Scientist: The target is a phage tail protein, or possibly one domain of it: MIISFSPVRMEERLTLEVDGDVVVINGAPFDFTPLPEGATLPREAILSDWFPGDVERVDGELSLTVRLPHGANAPEATRFPSQATVTANGIVDLPAYDVELKAEPEVQQ

The starting design is a 73-residue minibinder: SARAEARARAVDVARRLRPQLRPGVLDDLRFRFRLRDDDGVERTFPLSVSMIPDDGRIPVRDEDDGEVTEVPV

A model of the two together, with the target as the first chain:
Amino acid sequence: MIISFSPVRMEERLTLEVDGDVVVINGAPFDFTPLPEGATLPREAILSDWFPGDVERVDGELSLTVRLPHGANAPEATRFPSQATVTANGIVDLPAYDVELKAEPEVQQ
Amino acid sequence: SARAEARARAVDVARRLRPQLRPGVLDDLRFRFRLRDDDGVERTFPLSVSMIPDDGRIPVRDEDDGEVTEVPV
């Protein structure tokens, strides 16, 4: 499965899990197993705002985009996320929502 | 026929995806099925489904000529 990310400042967080062709968003499963080679499911048809792009199957691989929530101080890896190639079932490691508060100094801001 | 098989595949996919789809409005679930016809020639069938009703027939559009065929679920 090939997952692209669309970074967005939002307060709701994401837990992303993959189980074959099933994408689990915050515990809610979206089963794309029925999508055959060469088919395109337009994003407007998907019953979730977590998928800002079309879902396609190309060369046997499911290809899709998921919103990636981040905070005001998100690190570069989260603001400019790389595409993930997911080959194993389980929770997908995501870039950090925000930098850890190393209060840096300070936080004063 | 290959075209009828392509329409049947489109309907089956649409029906199986329906629980994940917004009701009533679909900006065209699009297919490019490659099937061999009776002559052994591989053809590409560009089809779309713009509506997936809860019950009844699914309209399947042929993107080559705009013909719409209502296919039973």

How does it sit on the target?

Colleague: The structures and effects here are all predictions, so real binding may differ. The binder's first helix lays Val13 against target Pro36, Arg16 and Leu17 against target Pro34, and Gln20 against target Phe30 and Asp31. The following loop covers the short target helix around Ala45. The binder's first strand then pairs with the target backbone at Thr40 and Gly38. Binder Arg22 and Arg30 form salt bridges with target Asp49 and Asp54, respectively.

Scientist: Each step mutates the incumbent, the best binder so far. First, R16F with L17V: keep or toss, binding-wise?

Colleague: Toss; predicted binding worsens greatly. Both helix residues rest on target Pro34, and with an aromatic ring at 16 and a shorter side chain at 17, the binder cannot be placed reliably. Either mutation could be responsible.

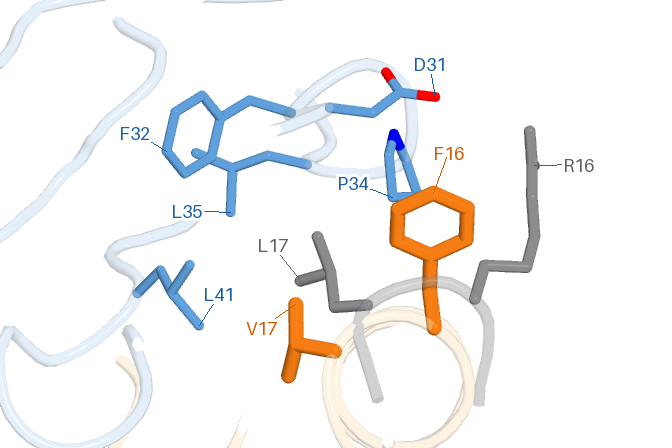
R16F and L17V near target Pro34 and Leu35, with old side chains in gray, new ones in orange and target residues in blue. The close-ups each come from a single predicted structure, whose polar contacts are dashed; the text counts only contacts that most of the models share.

Scientist: Is binding diminished in the L21F variant?

Colleague: Yes, it is predicted to be diminished. Leu21, in the binder's loop, nestles against target Leu41 and Ala45, while phenylalanine leaves the docking uncertain. Both are hydrophobic, so the ring's size or shape may be the difficulty.

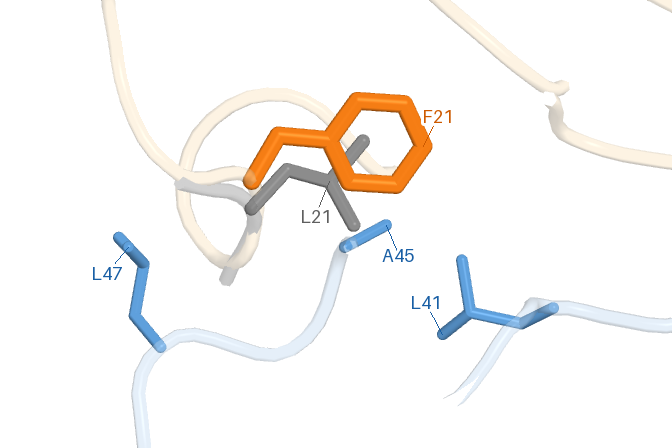
L21F beside target Leu41, Ala45 and Leu47.

Scientist: Are R16Q, D28K and R30V together likely to strengthen binding?

Colleague: No, they are expected to weaken it sharply, and no dependable arrangement emerges. Binder Arg16 touches target Pro34, while binder Asp28 only grazes target Thr40 and Pro42. Valine at strand position 30 cannot keep the salt bridge to target Asp54, a plausible cost that this step doesn't isolate.

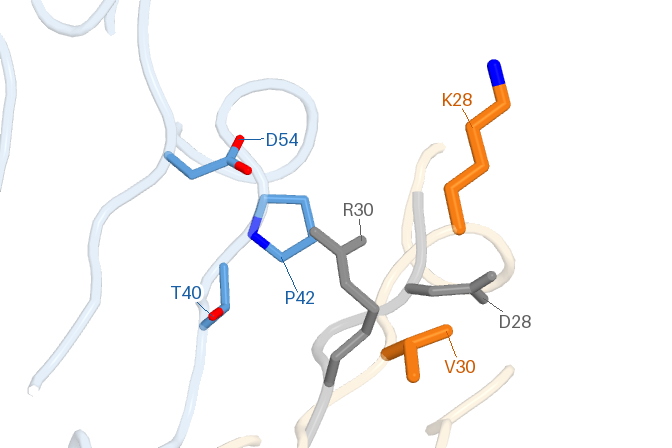
R30V and D28K with target Thr40, Pro42 and Asp54.

Scientist: Say whether R22E, R32H and R34E raise binding.

Colleague: They don't; they lower predicted binding a great deal, leaving the binder's position unresolved. Glutamate at 22 would face its former salt-bridge partner, target Asp49, with a like charge. On the binder's strand, Arg32 pairs with target Gly38 through the backbone, and Arg34 brushes target Glu37. Removing three arginines probably suits this acidic surface poorly.

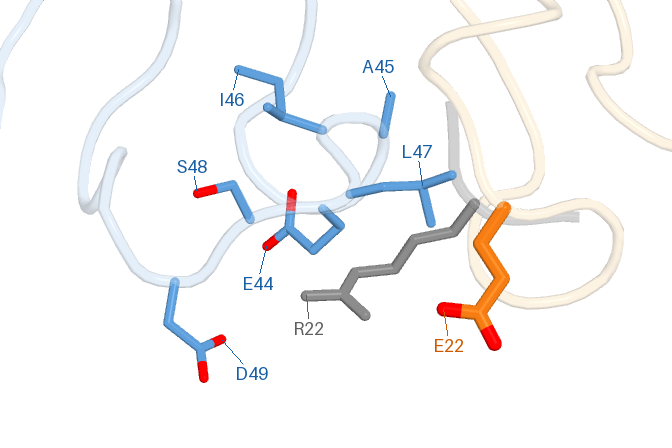
R22E alongside the target stretch from Glu44 to Asp49.

Scientist: Classify L26H as affinity-enhancing, affinity-reducing or neutral.

Colleague: Affinity-reducing, as modelled. The binder's loop residue Leu26 leans on target Ala45, and the histidine variant has no clear docking. Its rigid, polar ring may fit that spot awkwardly.

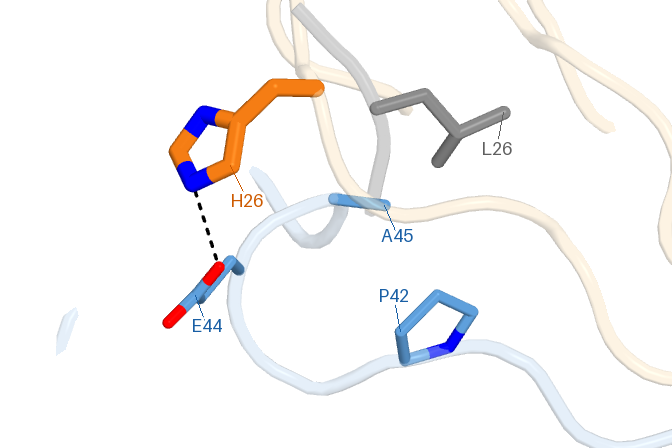
L26H near target Pro42, Glu44 and Ala45.

Scientist: Is the variant with L17F, R22V and L29F stronger or weaker than the incumbent?

Colleague: Much weaker in the prediction, with no trustworthy placement. Valine at 22 cannot form the salt bridge to target Asp49, and bulky rings replace the leucines lying against target Pro34 and Leu41. Lost charge and crowding could both contribute.

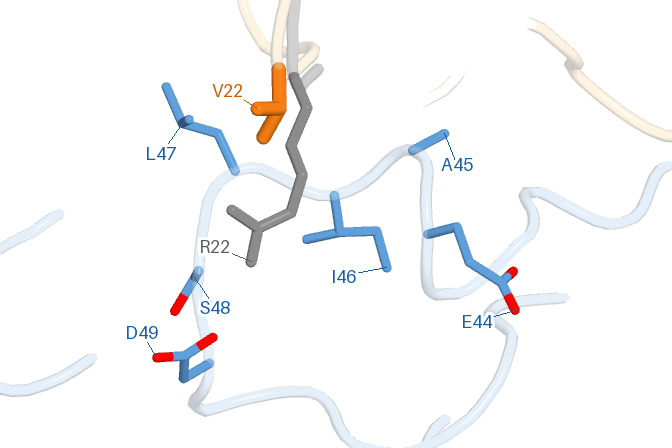
R22V with target Ala45, Ile46, Leu47 and Asp49.

Scientist: L17Q plus L26K: keep or toss?

Colleague: Toss; computed binding falls steeply. Polar side chains replace the leucines that cover target Pro34 and Ala45, and the complex becomes uncertain. Lost hydrophobic packing is a reasonable guess, though the two mutations cannot be separated.

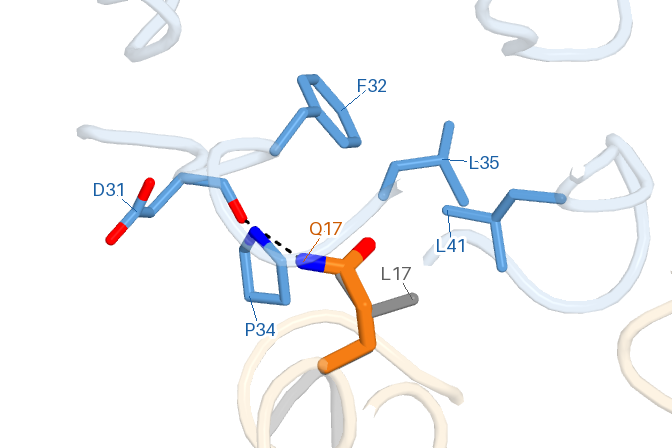
L17Q near target Pro34, Leu35 and Leu41.

Scientist: Is binding diminished with L17M and L21V?

Colleague: Yes, diminished in the prediction, so the starting design remains the incumbent. Binder Leu17 meets target Pro34, and binder Leu21 meets target Leu41 and Ala45. The replacements stay hydrophobic yet yield no reliable fit, suggesting that shape matters at one or both positions.

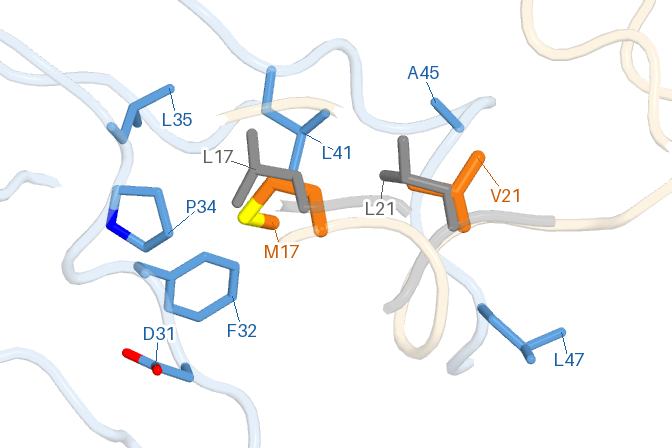
L17M and L21V among target Pro34, Leu41, Ala45 and Leu47.

Scientist: Is D27S with S48T likely to strengthen binding?

Colleague: Yes, a gain is predicted, and both mutations carry forward. The binder's loop residue Asp27 sits close to target Glu44, negative against negative. Serine is neutral and settles against target Ala45. Binder position 48, on the second strand, has no lasting target contact either way, so relief of repulsion is the likelier explanation, though neither mutation is tested alone.

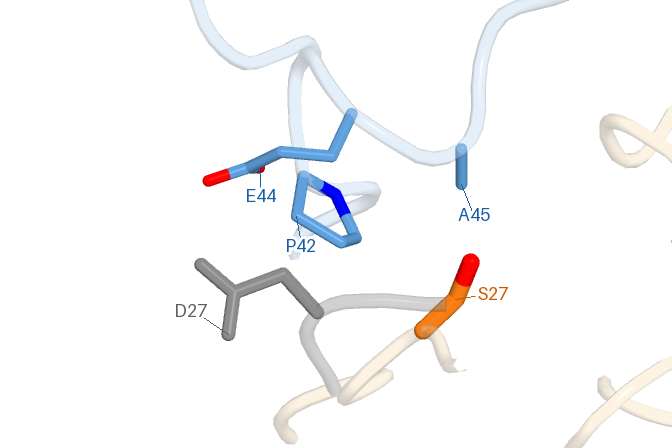
D27S beside target Pro42, Glu44 and Ala45.

Scientist: Say whether R16N, R30E and F33W raise binding.

Colleague: They don't; modelled binding drops heavily, and the binder has no settled position. Glutamate at 30 would turn attraction to target Asp54 into repulsion. The other mutations shorten the side chain against target Pro34 and enlarge the one against target Pro36, so the cause may be shared.

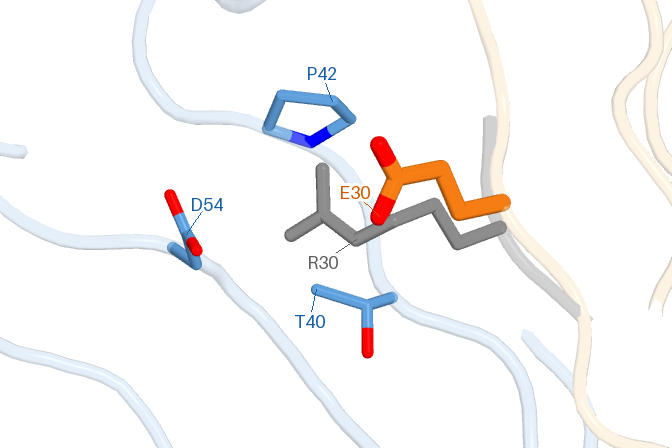
R30E with target Thr40, Pro42 and Asp54.

Scientist: How would you classify R16Q alone: enhancing, reducing or neutral?

Colleague: Affinity-enhancing, by prediction, and it joins the incumbent. Glutamine rests on target Pro34 as arginine does. Elsewhere, binder Phe31 gains packing against target Pro36, while binder Pro23 eases off target Leu47 and binder Arg32 loses its backbone hydrogen bond to target Gly38. That trade doesn't clearly explain the gain. It does appear that the earlier triple containing R16Q suffers from D28K, R30V or the combination.

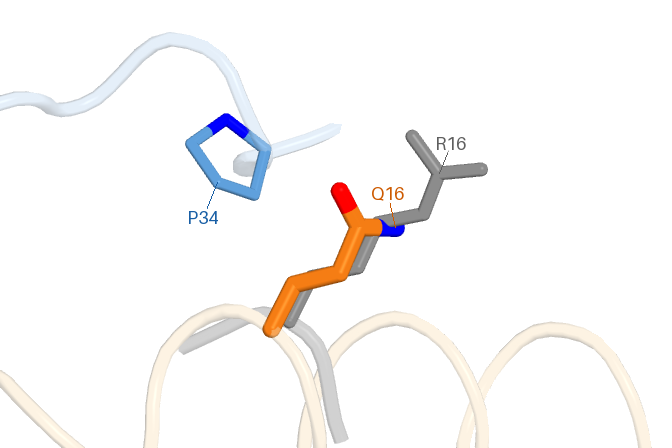
R16Q next to target Pro34.

Scientist: Is the P23A variant a stronger or weaker binder than the incumbent?

Colleague: Far weaker, as computed. Binder Pro23 only skims target Leu47, and alanine makes no persistent contact, which hardly accounts for so large a loss. Proline restricts the backbone, so it may hold the loop in shape for neighbouring Arg22.

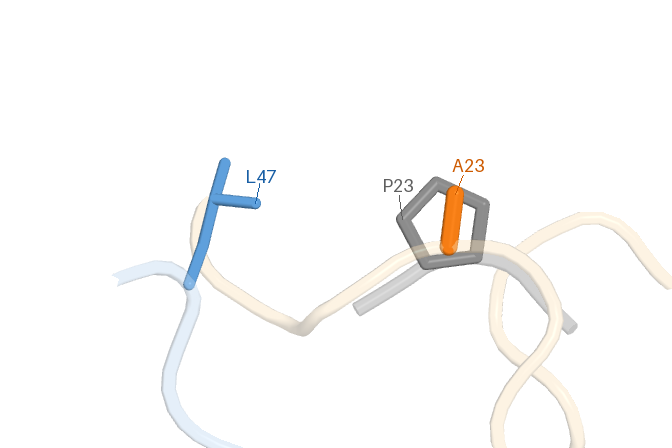
P23A near target Leu47.

Scientist: V13I, Q20R and R32E: keep or toss?

Colleague: Toss; binding is expected to be much worse, and no convincing complex forms. Binder Gln20 lies against target Asp31 and hydrogen-bonds to its backbone, a geometry the longer arginine may not reproduce. The step also adds bulk against target Pro36 and an acid near target Glu37, so no single cause stands out.

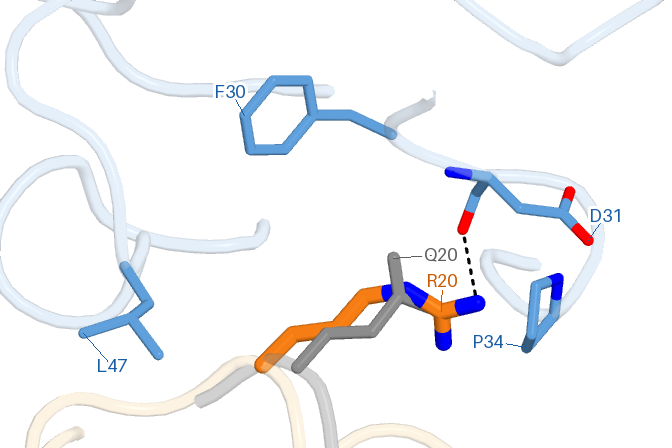
Q20R among target Phe30, Asp31, Pro34 and Leu47.

Scientist: Is binding diminished with R36V and E70T?

Colleague: No; predicted binding is enhanced, and both are retained. These positions lie on the binder's first and fourth strands, and neither holds a target contact before or after. Valine and threonine generally favor strands and might steady the fold, but the contacts offer no explanation.

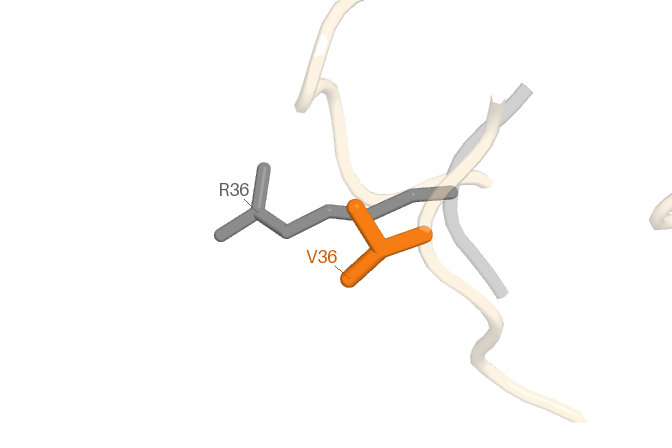
R36V on the binder, with no target residue close enough to draw.

Scientist: Is L17V on its own likely to strengthen binding?

Colleague: No, it is predicted to weaken it severely. Valine still touches target Pro34, but binder Leu29 loses target Leu41, binder Phe31 loses target Pro36, and binder Arg22 loses a hydrogen bond to the backbone of target Ser48. The backbone bond from binder Arg32 to target Gly38 returns. Leucine at 17 seems to help seat the wider interface.

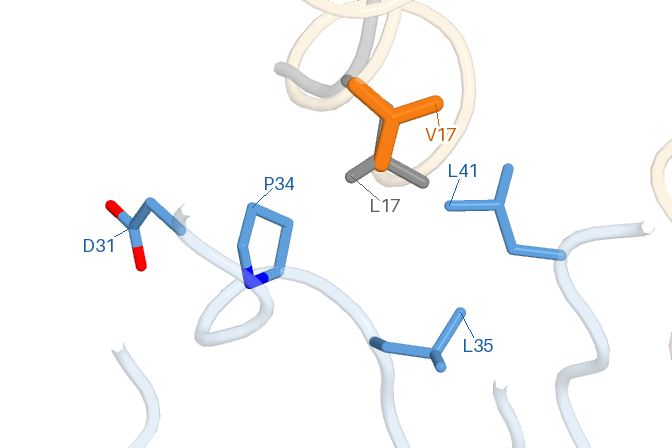
L17V with target Asp31, Pro34, Leu35 and Leu41.

Scientist: Say whether L17W, Q20L and L26V raise binding.

Colleague: They don't; expected binding is far lower, and the docking is unclear. Tryptophan may crowd target Pro34, and leucine at 20 has no side-chain amide to bond with the backbone of target Asp31. Binder Leu26 scarcely reaches target Glu44 in the incumbent, making the helix mutations the stronger suspects.

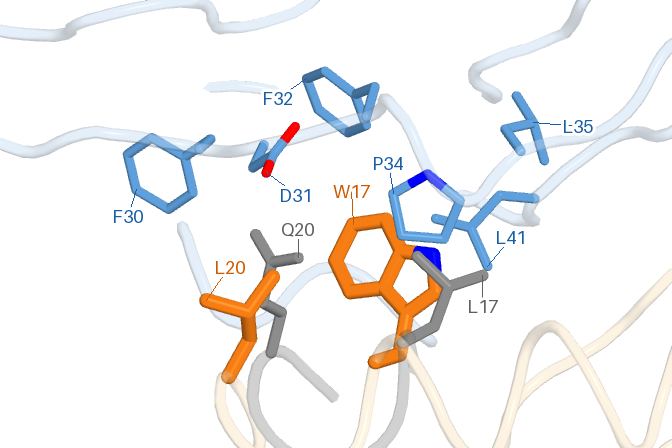
L17W and Q20L near target Phe30, Asp31 and Pro34.

Scientist: Classify the combination L26E, L29M and P53V for affinity.

Colleague: Affinity-enhancing in the prediction, and it becomes the incumbent. Methionine at strand position 29 preserves leucine's contact with target Leu41. Binder Glu26 has no stable target contact, nor does loop position 53 in either form. Binder Gln20 regains target Phe30, while binder Ser27 leaves target Ala45. Flexible methionine may allow a better fit, but the credit belongs to the group.

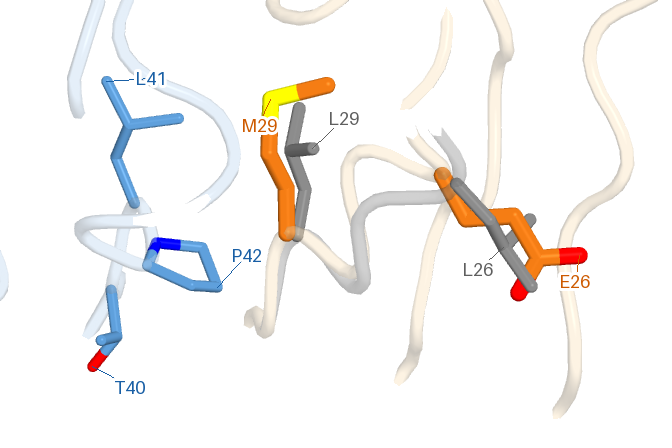
L29M and L26E beside target Thr40, Leu41 and Pro42.

Scientist: With R7E and E42L, is the binder stronger or weaker than the incumbent?

Colleague: Weaker, as modelled. Binder positions 7, in the first helix, and 42, in the second strand, make no sustained target contact before or after, so the interface doesn't explain the loss.

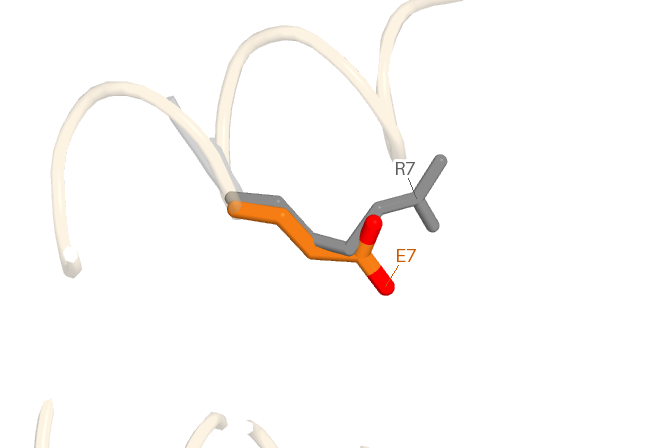
R7E on the binder, with no target residue near enough to show.

Scientist: M29Q: keep or toss, binding-wise?

Colleague: Toss; predicted binding worsens dramatically. Binder Met29 lies against target Leu41, and the glutamine variant cannot be docked with confidence. Glutamine is similar in length but polar. Since leucine and methionine both make this contact, it probably needs a nonpolar partner.

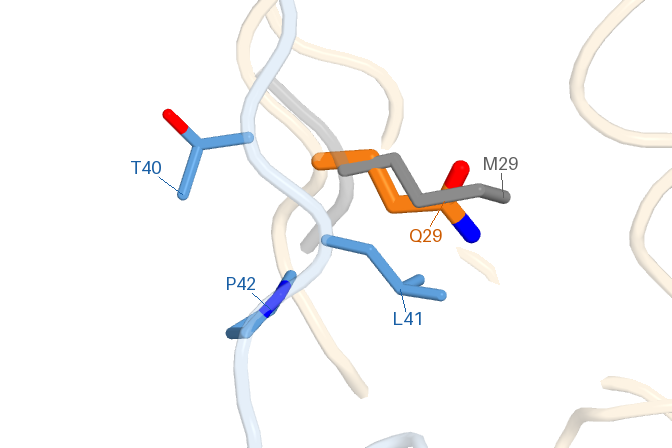
M29Q with target Thr40, Leu41 and Pro42.

Scientist: Which design is best overall?

Colleague: The one carrying R16Q, L26E, D27S, L29M, R36V, S48T, P53V and E70T. It is predicted to bind far better than the start, with a confidently modelled interface. Its sequence is: SARAEARARAVDVARQLRPQLRPGVESDMRFRFRLVDDDGVERTFPLTVSMIVDDGRIPVRDEDDGEVTTVPV

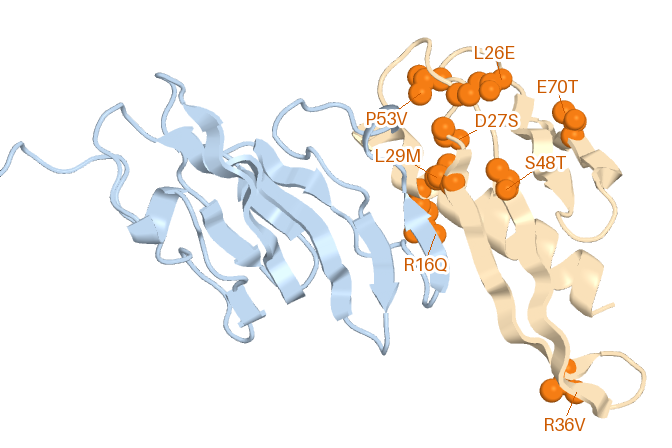
The whole final complex, with the target in pale blue, the binder in pale orange and side chains that differ from the start as orange spheres.

Scientist: What does this target want from a binder?

Colleague: The predictions favor well-fitted nonpolar side chains over two patches. Binder Val13, Leu17, Phe31 and Phe33 cover target Pro34 and Pro36, helped by glutamine at 16. Binder Leu21 and Met29 cover target Ala45 and Leu41.

Polar anchors complete the interface. Binder Gln20 hydrogen-bonds to the target backbone at Asp31 and Leu47. Binder Arg22 bonds to the target backbone at Ala45, Ile46 and Ser48 and pairs with target Asp49. Binder Arg30 joins backbones with target Thr40 and pairs with target Asp54. Every variant altering these anchors fares far worse, although each carries other mutations too.

The predictions also favor proline at binder position 23 and, more tentatively, a neutral residue at 27, near target Glu44. They argue against valine at 17, phenylalanine at 21, histidine at 26, glutamine at 29, and acidic side chains facing the target's own acids.